# Editing a nanobody against a flavodoxin family protein

The target is a flavodoxin family protein from Phoenicibacter congonensis, possibly a single domain of it.

Target sequence: MSLISIICGSPREEGRCQCFASGVFEEKIAMNPDSEVALVSIADMDICGCDGCDGCKDDFECVIDDDMPDIMEYFRESDELIIVSPIYMAGVPSQFKAVLDRLQPLFWEDVRHGEMKPAEVHLFGEGKDPYGSDGAVLSIKSALHVAGYEVKNVELHIN

Starting nanobody: QVQLQESGGGLVQAGSSLRLACAATGSQDSVTFVGWYRQAPGKQRGMVAIITSNGIKWYADSVKGRFTISRDNAKNTVYLQMNSLKPEDTATYYCHAAEIDRDDGLYTTDFYWGQGTQVTVSS

Folding the sequences together gives this model.
């Protein structure tokens, strides 16, 4: 049984990202009746940033006791990943960047040299950032590559 | 646990109508979607029509304008009205329900299938 996961990296409990992520969640359920579908919204989660301690190097488990281990399961187990994020200061929100940084155990596990799984990315912005979306895209692509995902599509949603 | 029972299938001639019913029993507090899917021999199971808990409806392109999904909340029953039936509509029709579980910011699905009802459309 395959697993499709939508990760919403917005720190806001409501808004364009949450609405879009919920719509994708419903669509994936409808179109994939034999797949498990999960929506992970980080807005209310307690996720600390990576502190660079290398505590995950030998056993591939982070030592920080918060909500990130629950999210990690979806990065490890999904067959398809959908990222939904706002653009904050040409990047992703700091709360979502913490999630991306906390994928470090997968780097030590060398997941990137295995089979790559598909991902798609949806970014939401106002269209006035002079550096656009490139920083957000690069940050997401780099982290997802470490986690074993190849980004097949990036859609930019501008007001 | 949700249990689904389909009815209304049969053998009909092309151009005829049928009405399928899917009766749901058990806990329904978390059921978000009820839908109809079909599988012809040698084919993958495909979506036919879905109705959400808030009344939004989706249809496969091949059935738009001919099929109508509806819900009777008093009877906990979802109907598929199938008009202008074609031989290509021949399949086993399955009722499907998706139950959504929420734990903080984590939403996951459980789903249930009926046993299926055969629809055969002769030319």
């Amino acid at each position: 049984m395959s697993l499709i996961s939508i990760i919403c990296g917005s720190p806001r409990e409501e808004g364009r990202c949450q609405c879009f992520a919920s719509g994708v969640f419903e669509e994936k359920i409808a179109m994939n009746p034999d797949s498990e579908v999960a929506l992970v919204s980080i807005a209310d989660m307690d996720i600390c940033g990576c502190d660079g301690c290398d505590g995950c190097k030998d056993d591939f488990e982070c030592v920080i006791d918060d909500d990130m281990p629950d999210i990690m399961e979806y990065f490890r187990e999904s067959d398809e990943l959908i990222i939904v994020s706002p653009i904050y200061m040409a990047g992703v929100p700091s709360q979502f960047k913490a999630v991306l940084d906390r994928l470090q155990p997968l780097f030590w596990e060398d997941v990137r040299h295995g089979e790559m799984k598909p991902a798609e990315v949806h970014l939401f912005g106002e269209g006035k950032d002079p550096y656009g979306s490139d920083g957000a895209v690069l940050s997401i692509k780099s982290a997802l590559h470490v986690a074993g995902y190849e980004v097949k599509n990036v859609e930019l949603h501008i007001n | 646990q949700v249990q689904l029972q389909e009815s209304g299938g049969g053998l009909v001639q092309a151009g005829s109508s049928l009405r399928l019913a899917c009766a749901a029993t058990g806990s329904q507090d978390s059921v978000t979607f009820v839908g109809w899917y079909r599988q012809a021999p040698g084919k993958q199971r495909g979506m036919v029509a879905i109705i959400t808990s808030n009344g939004i409806k989706w249809y496969a392109d091949s059935v738009k304008g001919r099929f109508t999904i509806s819900r009777d909340n008093a009877k906990n029953t979802v109907y598929l009205q199938m008009n202008s039936l074609k031989p290509e509509d021949t399949a086993t029709y399955y009722c499907h329900a998706a139950e959504i579980d929420r734990d903080d910011g984590l939403y996951t699905t459980d789903f249930y299938w009926g046993q299926g009802t055969q629809v055969t459309v002769s030319s």

The target's site runs from a helix (F25 to M31) through a loop (P33, D34) into a strand (S35 to S41), and also takes in M45, D70 and Y74. Numbering is sequential along each chain and follows no antibody scheme.

However believable, all structures and binding effects here are computed, not measured. Each trial edits the best binder so far, called the baseline, and is compared with it.

## Trial 1

Problem: The binder's F33, in CDR1, rests on target E26 and I29, and its G105, in CDR3, shares a backbone hydrogen bond with target S41. What do F33L and G105A do?

Solution: The pair scores below the baseline and is dropped. L33 touches target I29 and A30, while A105 keeps the bond and presses its methyl against S41. Either edit could be responsible.

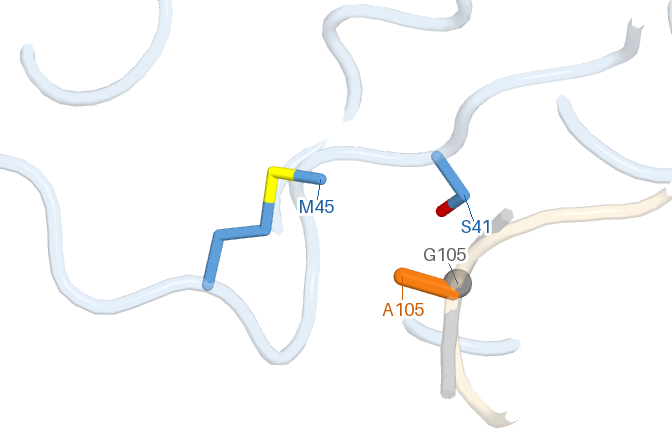
G105A near target S41 and M45, with the old side chain gray, the new one orange and target residues blue. Here and below, any dashes link polar atoms that lie close in one sampled model; the description keeps to bonds found in a majority of the models.

## Trial 2

Problem: Besides F33 on the helix, the binder has CDR3 residues I100 on target F25 and I29, and L106 on target Y74. How do F33Y, I100N and L106I fare?

Solution: Predicted binding is greatly reduced, and the baseline stays. No reliable binding mode emerges. A polar asparagine may suit the hydrophobic patch poorly, but it is not tested alone.

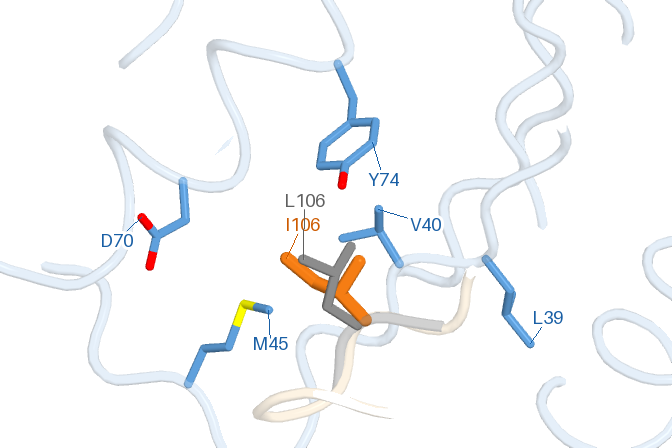
L106I with target L39, V40, M45, D70 and Y74.

## Trial 3

Problem: In CDR3, Y107 touches target F25 and L39, and T109 touches F25 and I29. They hydrogen-bond to the backbone of L39 and V37, respectively. What follows from Y107I and T109Y?

Solution: The predicted effect is strongly negative, so neither is kept. The binder cannot be placed with confidence. Tyrosine may be too bulky for threonine's place beside the strand, though either edit could contribute.

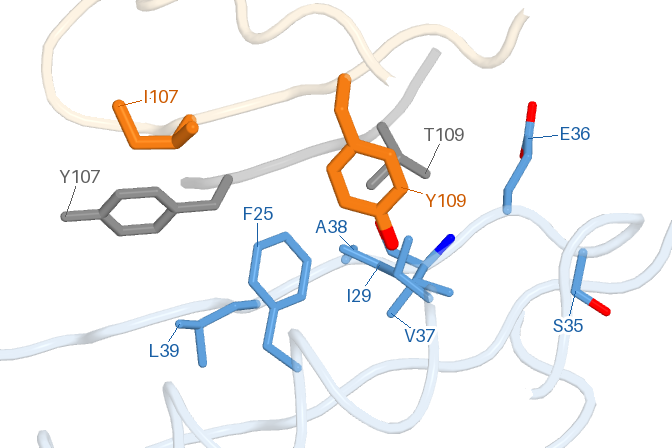
T109Y and Y107I overlaid on the baseline's pose, with target F25, I29 and S35 to L39.

## Trial 4

Problem: The binder's G105 meets target S41 backbone to backbone. What does G105D do?

Solution: It is predicted to be highly deleterious and is discarded. The model finds no convincing pose. A side chain here may crowd S41 or strain a backbone shape that glycine permits, and target D44 could repel the added charge.

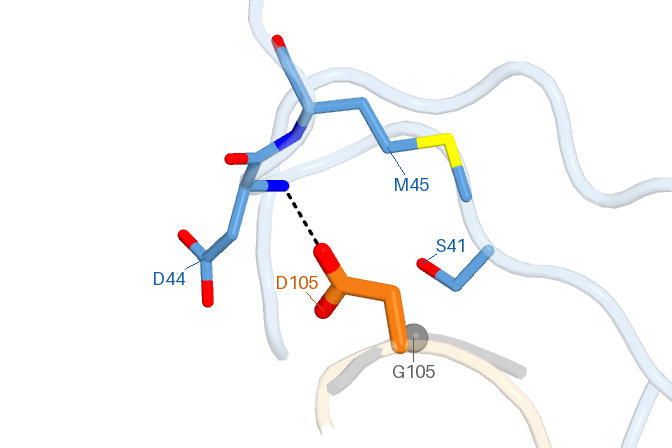
G105D beside target S41, D44 and M45.

## Trial 5

Problem: The binder's I100 lies against target F25 and I29. How does I100F compare?

Solution: It scores far below the baseline, which stands. No dependable pose remains to inspect. Both side chains are hydrophobic, so the ring's size or shape is the likely difficulty.

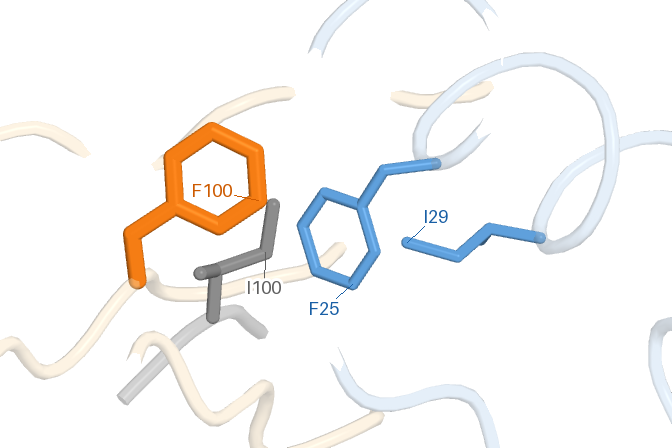
I100F with target F25 and I29.

## Trial 6

Problem: The binder's F33 contacts target E26 and I29. What does F33L do alone?

Solution: Predicted affinity is higher, and this becomes the baseline. L33 trades E26 for A30 while keeping I29, perhaps sitting more comfortably on the helix. This also implicates G105A in trial 1.

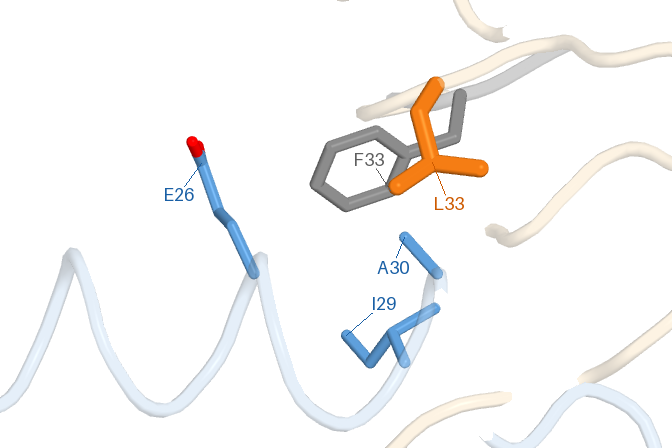
F33L with target E26, I29 and A30.

## Trial 7

Problem: W58, in CDR2, touches target E26 and A30. Binder L106 touches target Y74, and binder Y107 touches F25 and L39. What comes of W58R, L106I and Y107H?

Solution: Predicted binding is reduced, and the edits are dropped. R58 only grazes target E27, while I106 adds V40 and M45. H107 keeps the backbone bond to L39 but stops packing against it, and binder L33 leaves I29. These hydrophobic losses may outweigh the gains, which include hydrogen bonding from binder S53 to target E26.

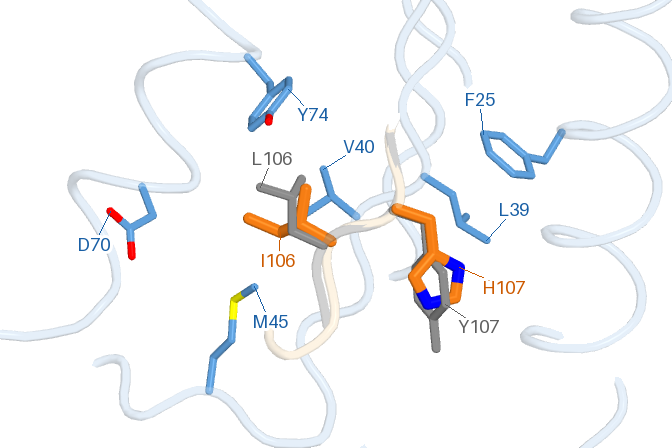
Y107H and L106I with target F25, L39, V40, M45, D70 and Y74.

## Trial 8

Problem: The binder's Y107 covers target F25 and L39 and pairs with the L39 backbone. What does Y107I do alone?

Solution: The variant scores far below the baseline and is set aside. Its placement is uncertain, so no contacts explain why isoleucine fares poorly in this design.

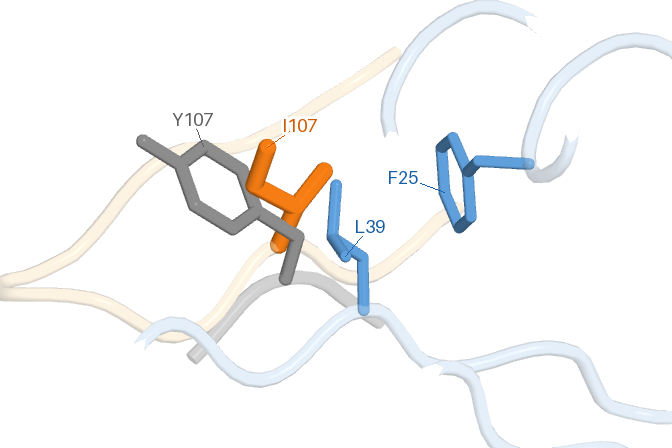
Y107I with target F25 and L39.

## Trial 9

Problem: H96, at the base of CDR3, rests on target P33. What is the effect of H96R?

Solution: The predicted effect is large and negative, leaving the baseline in place. R96 still touches P33 and hydrogen-bonds to its backbone. However, binder R45 loses its salt bridge to target D34, and binder L33 and W58 leave I29 and E26, respectively. The long arginine may shift the interface at a cost that new contacts do not repay.

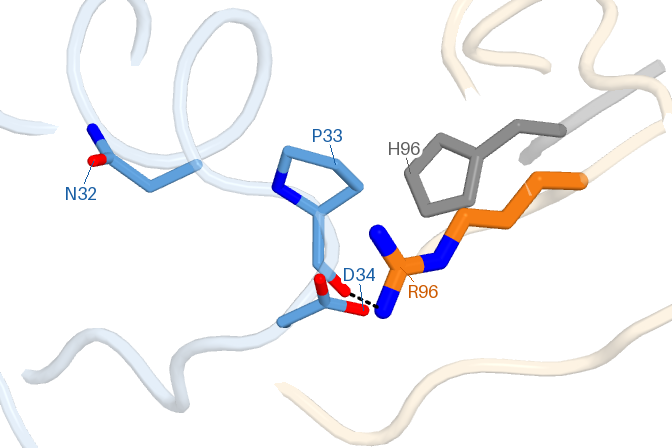
H96R with target N32, P33 and D34.

## Trial 10

Problem: The binder's L33 sits on target I29 and A30. How does L33Y fare?

Solution: It is predicted to be beneficial and is carried forward. Y33 touches just I29, while binder T108 gains target Y74 and binder W113 gains D34. A better overall seating may be the reason, despite binder D110 nearing the like-charged target E36. Tyrosine alone is thus unlikely to explain trial 2.

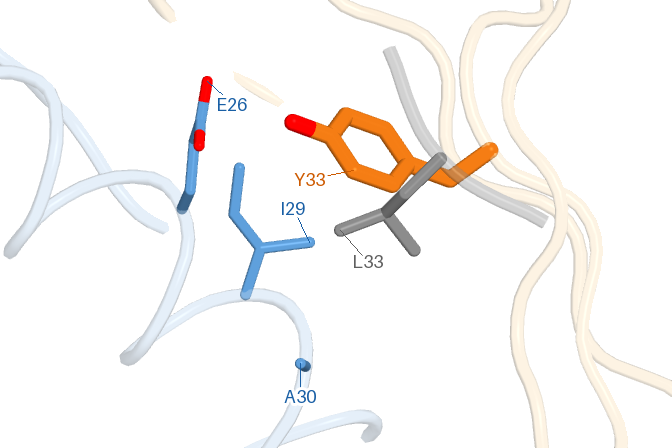
L33Y with target E26, I29 and A30.

## Trial 11

Problem: T52, in CDR2, has no lasting target contact, while binder Y107 lies on target F25 and L39. What do T52S and Y107I do together?

Solution: Predicted binding is improved, and both join the baseline. S52 stays clear of the target, and I107 preserves the tyrosine's packing and backbone bond. Binder Y33 gains a hydrogen bond to target E26, though binder W58 leaves A30. The contrast with trial 8 suggests that I107 depends on context, whether Y33, S52 or both.

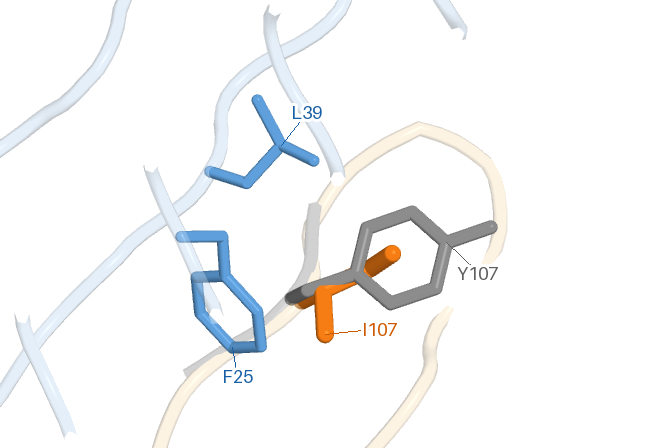
Y107I against target F25 and L39.

## Trial 12

Problem: The binder's W58 now only brushes target E26, its L106 touches Y74, and its F111, in CDR3, lies on D34 and S35. What results from W58R, L106I and F111N?

Solution: The set scores above the baseline and replaces it. R58 forms a salt bridge with target E27 and packs on A30. I106 spreads over target V40, M45, D70 and Y74, and N111 hydrogen-bonds to the backbone of P33 and S35. Each seems suited to its surroundings, but none is isolated. Trial 7 shows that R58 and I106 do not ensure a gain.

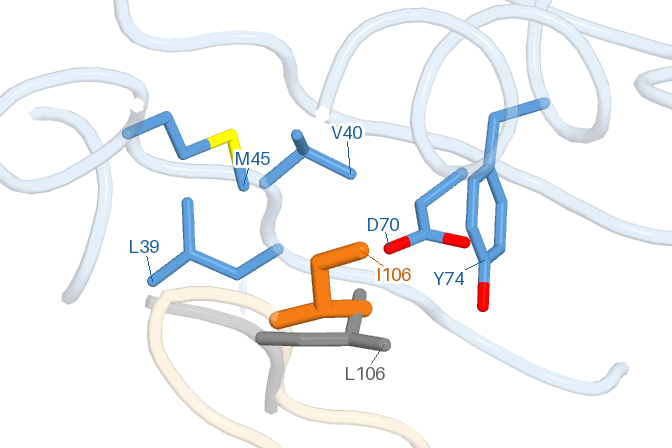
L106I among target L39, V40, M45, D70 and Y74.

## Trial 13

Problem: D103, in CDR3, makes no persistent target contact. What does reversing its charge with D103R do?

Solution: The edit is predicted to be neutral and is not kept. Binder R58 loses its packing on target E27, but R103 itself stays off the target, which probably explains why its charge matters little.

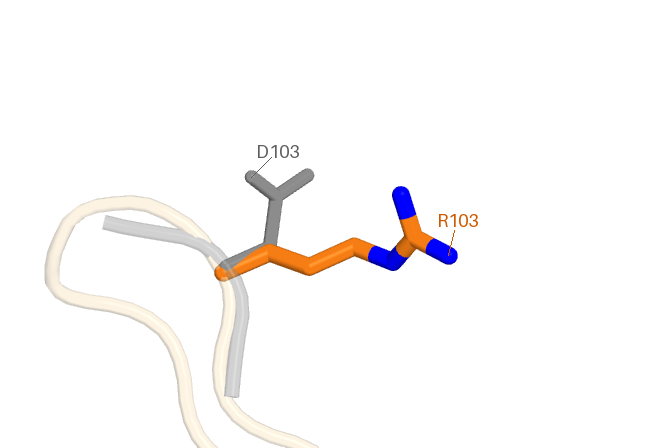
D103R, with no target residue near enough to draw.

## Trial 14

Problem: The binder's N111 hydrogen-bonds to the backbone of target P33 and S35. How does N111Q compare?

Solution: Predicted affinity is lower, so asparagine stays. Q111 holds S35 but loses P33, although binder Y37 gains packing on target A30. The extra methylene probably moves the amide out of position.

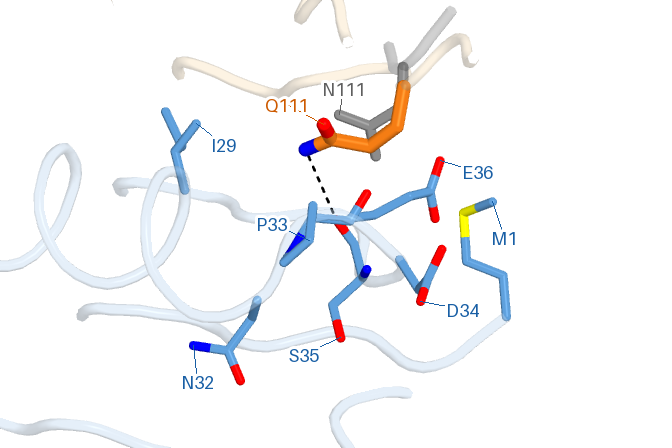
N111Q near target P33, D34, S35 and E36.

## Trial 15

Problem: The binder's R58 pairs with target E27, its I100 touches F25, and its T108, in CDR3, touches A38 and Y74. What do R58D, I100T and T108D do?

Solution: The predicted effect is negative, and the baseline holds. D58 has no stable contact, T100 still touches F25, and D108 keeps A38 and hydrogen-bonds to Y74. Swapping a salt bridge for an acid near the acidic helix is a plausible cost, though the other edits may share the blame.

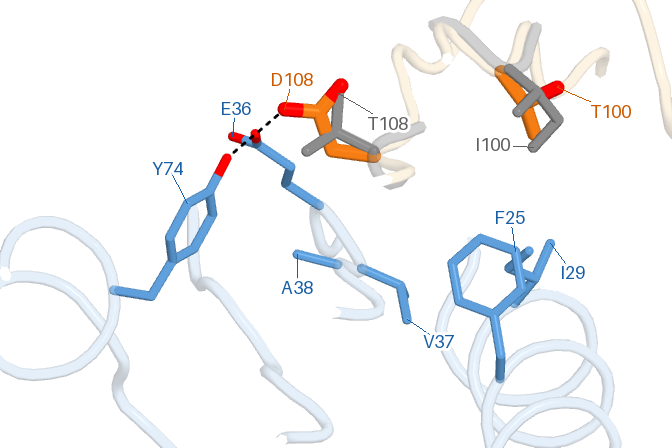
T108D and I100T with target F25, I29, A38 and Y74.

## Trial 16

Problem: The binder's Y33 hydrogen-bonds to target E26, and its R102, in CDR3, has no regular contact. Its T109 touches target F25 and I29 and bonds to V37. How do Y33F, R102I and T109S fare?

Solution: Predicted binding is sharply reduced, and all are dropped. F33 packs on E26 and I29 without the hydrogen bond, and I102 stays off the target. S109 keeps I29 and V37 but loses F25. Binder R58 and T108 also leave target A30 and Y74, respectively. The missing hydroxyl at 33 and methyl at 109 may both matter.

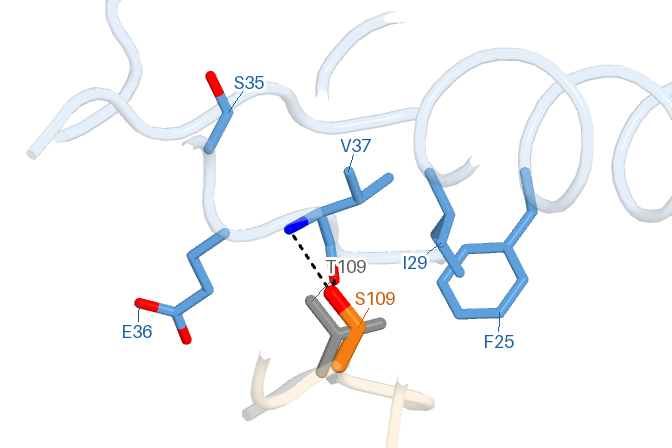
T109S with target F25, I29 and V37.

## Trial 17

Problem: In CDR3, A98 skims target I29, I106 contacts V40, M45, D70 and Y74, and I107 contacts F25 and L39. What follows from A98T, I106P and I107M?

Solution: The variant scores far below the baseline and is discarded. T98 packs on I29, P106 loses D70, and M107 keeps isoleucine's contacts. On the helix, binder Y33 loses packing on target E26, and binder R58 on E27 and A30. Proline or the added bulk may shift the binder, but the cause is unresolved.

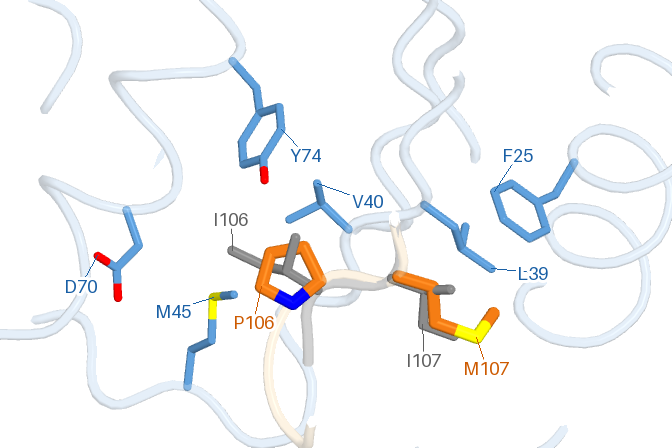
I106P and I107M with target F25, L39, V40, M45, D70 and Y74.

## Trial 18

Problem: D104, in CDR3, has no consistent target contact. What does D104P do?

Solution: Predicted binding is essentially unchanged, and the baseline is retained. P104 only just reaches target M45, so this position seems peripheral.

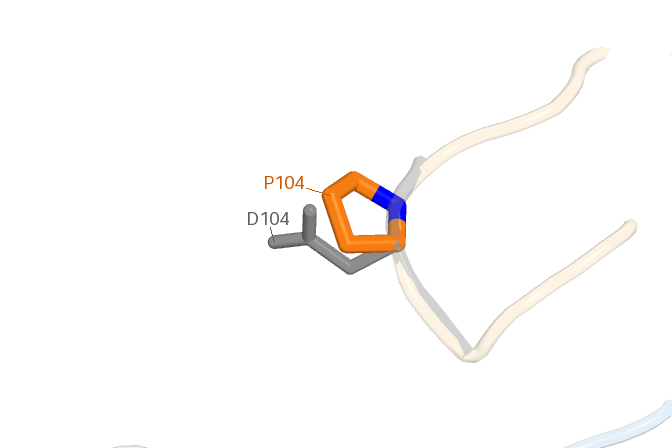
D104P, with no target residue close enough to show.

## The resulting design

The best design comes from trial 12 and carries F33Y, T52S, W58R, L106I, Y107I and F111N. It scores far above the start, with a confidently predicted interface.

Final sequence: QVQLQESGGGLVQAGSSLRLACAATGSQDSVTYVGWYRQAPGKQRGMVAIISSNGIKRYADSVKGRFTISRDNAKNTVYLQMNSLKPEDTATYYCHAAEIDRDDGIITTDNYWGQGTQVTVSS

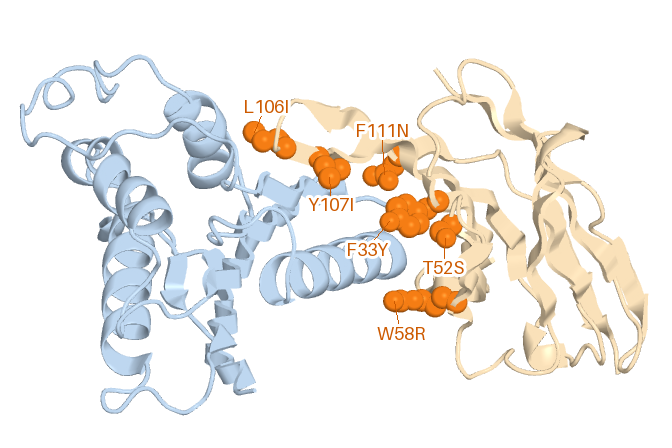
The final complex, with the target pale blue, the binder pale orange and side chains that differ from the start as orange spheres.

## What this target wants

The predictions favor a CDR3 running along the target's strand, with binder positions 105, 107 and 109 hydrogen-bonded to the backbone of S41, L39 and V37. They favor glycine at 105 and branched side chains nearby: I100, I107 and T109 around target F25, and I106 between V40, M45, D70 and Y74. The choice at 107 depends on context, and isoleucine is favored only alongside binder Y33 and S52.

On the target's helix, the favored design packs binder Y33 on I29 with a hydrogen bond to E26, and sets a positive R58 against E27. Binder Y37, H96 and W113 surround target P33, and the short amide of binder N111 engages the neighboring backbone.

The predictions argue against alanine or aspartate at binder position 105, phenylalanine at 100, arginine at 96 and glutamine at 111. Evidence against an acid at 58, proline at 106 and replacing T109 comes only from combined edits. Positions 103 and 104 appear tolerant, with no predicted gain from the edits tried.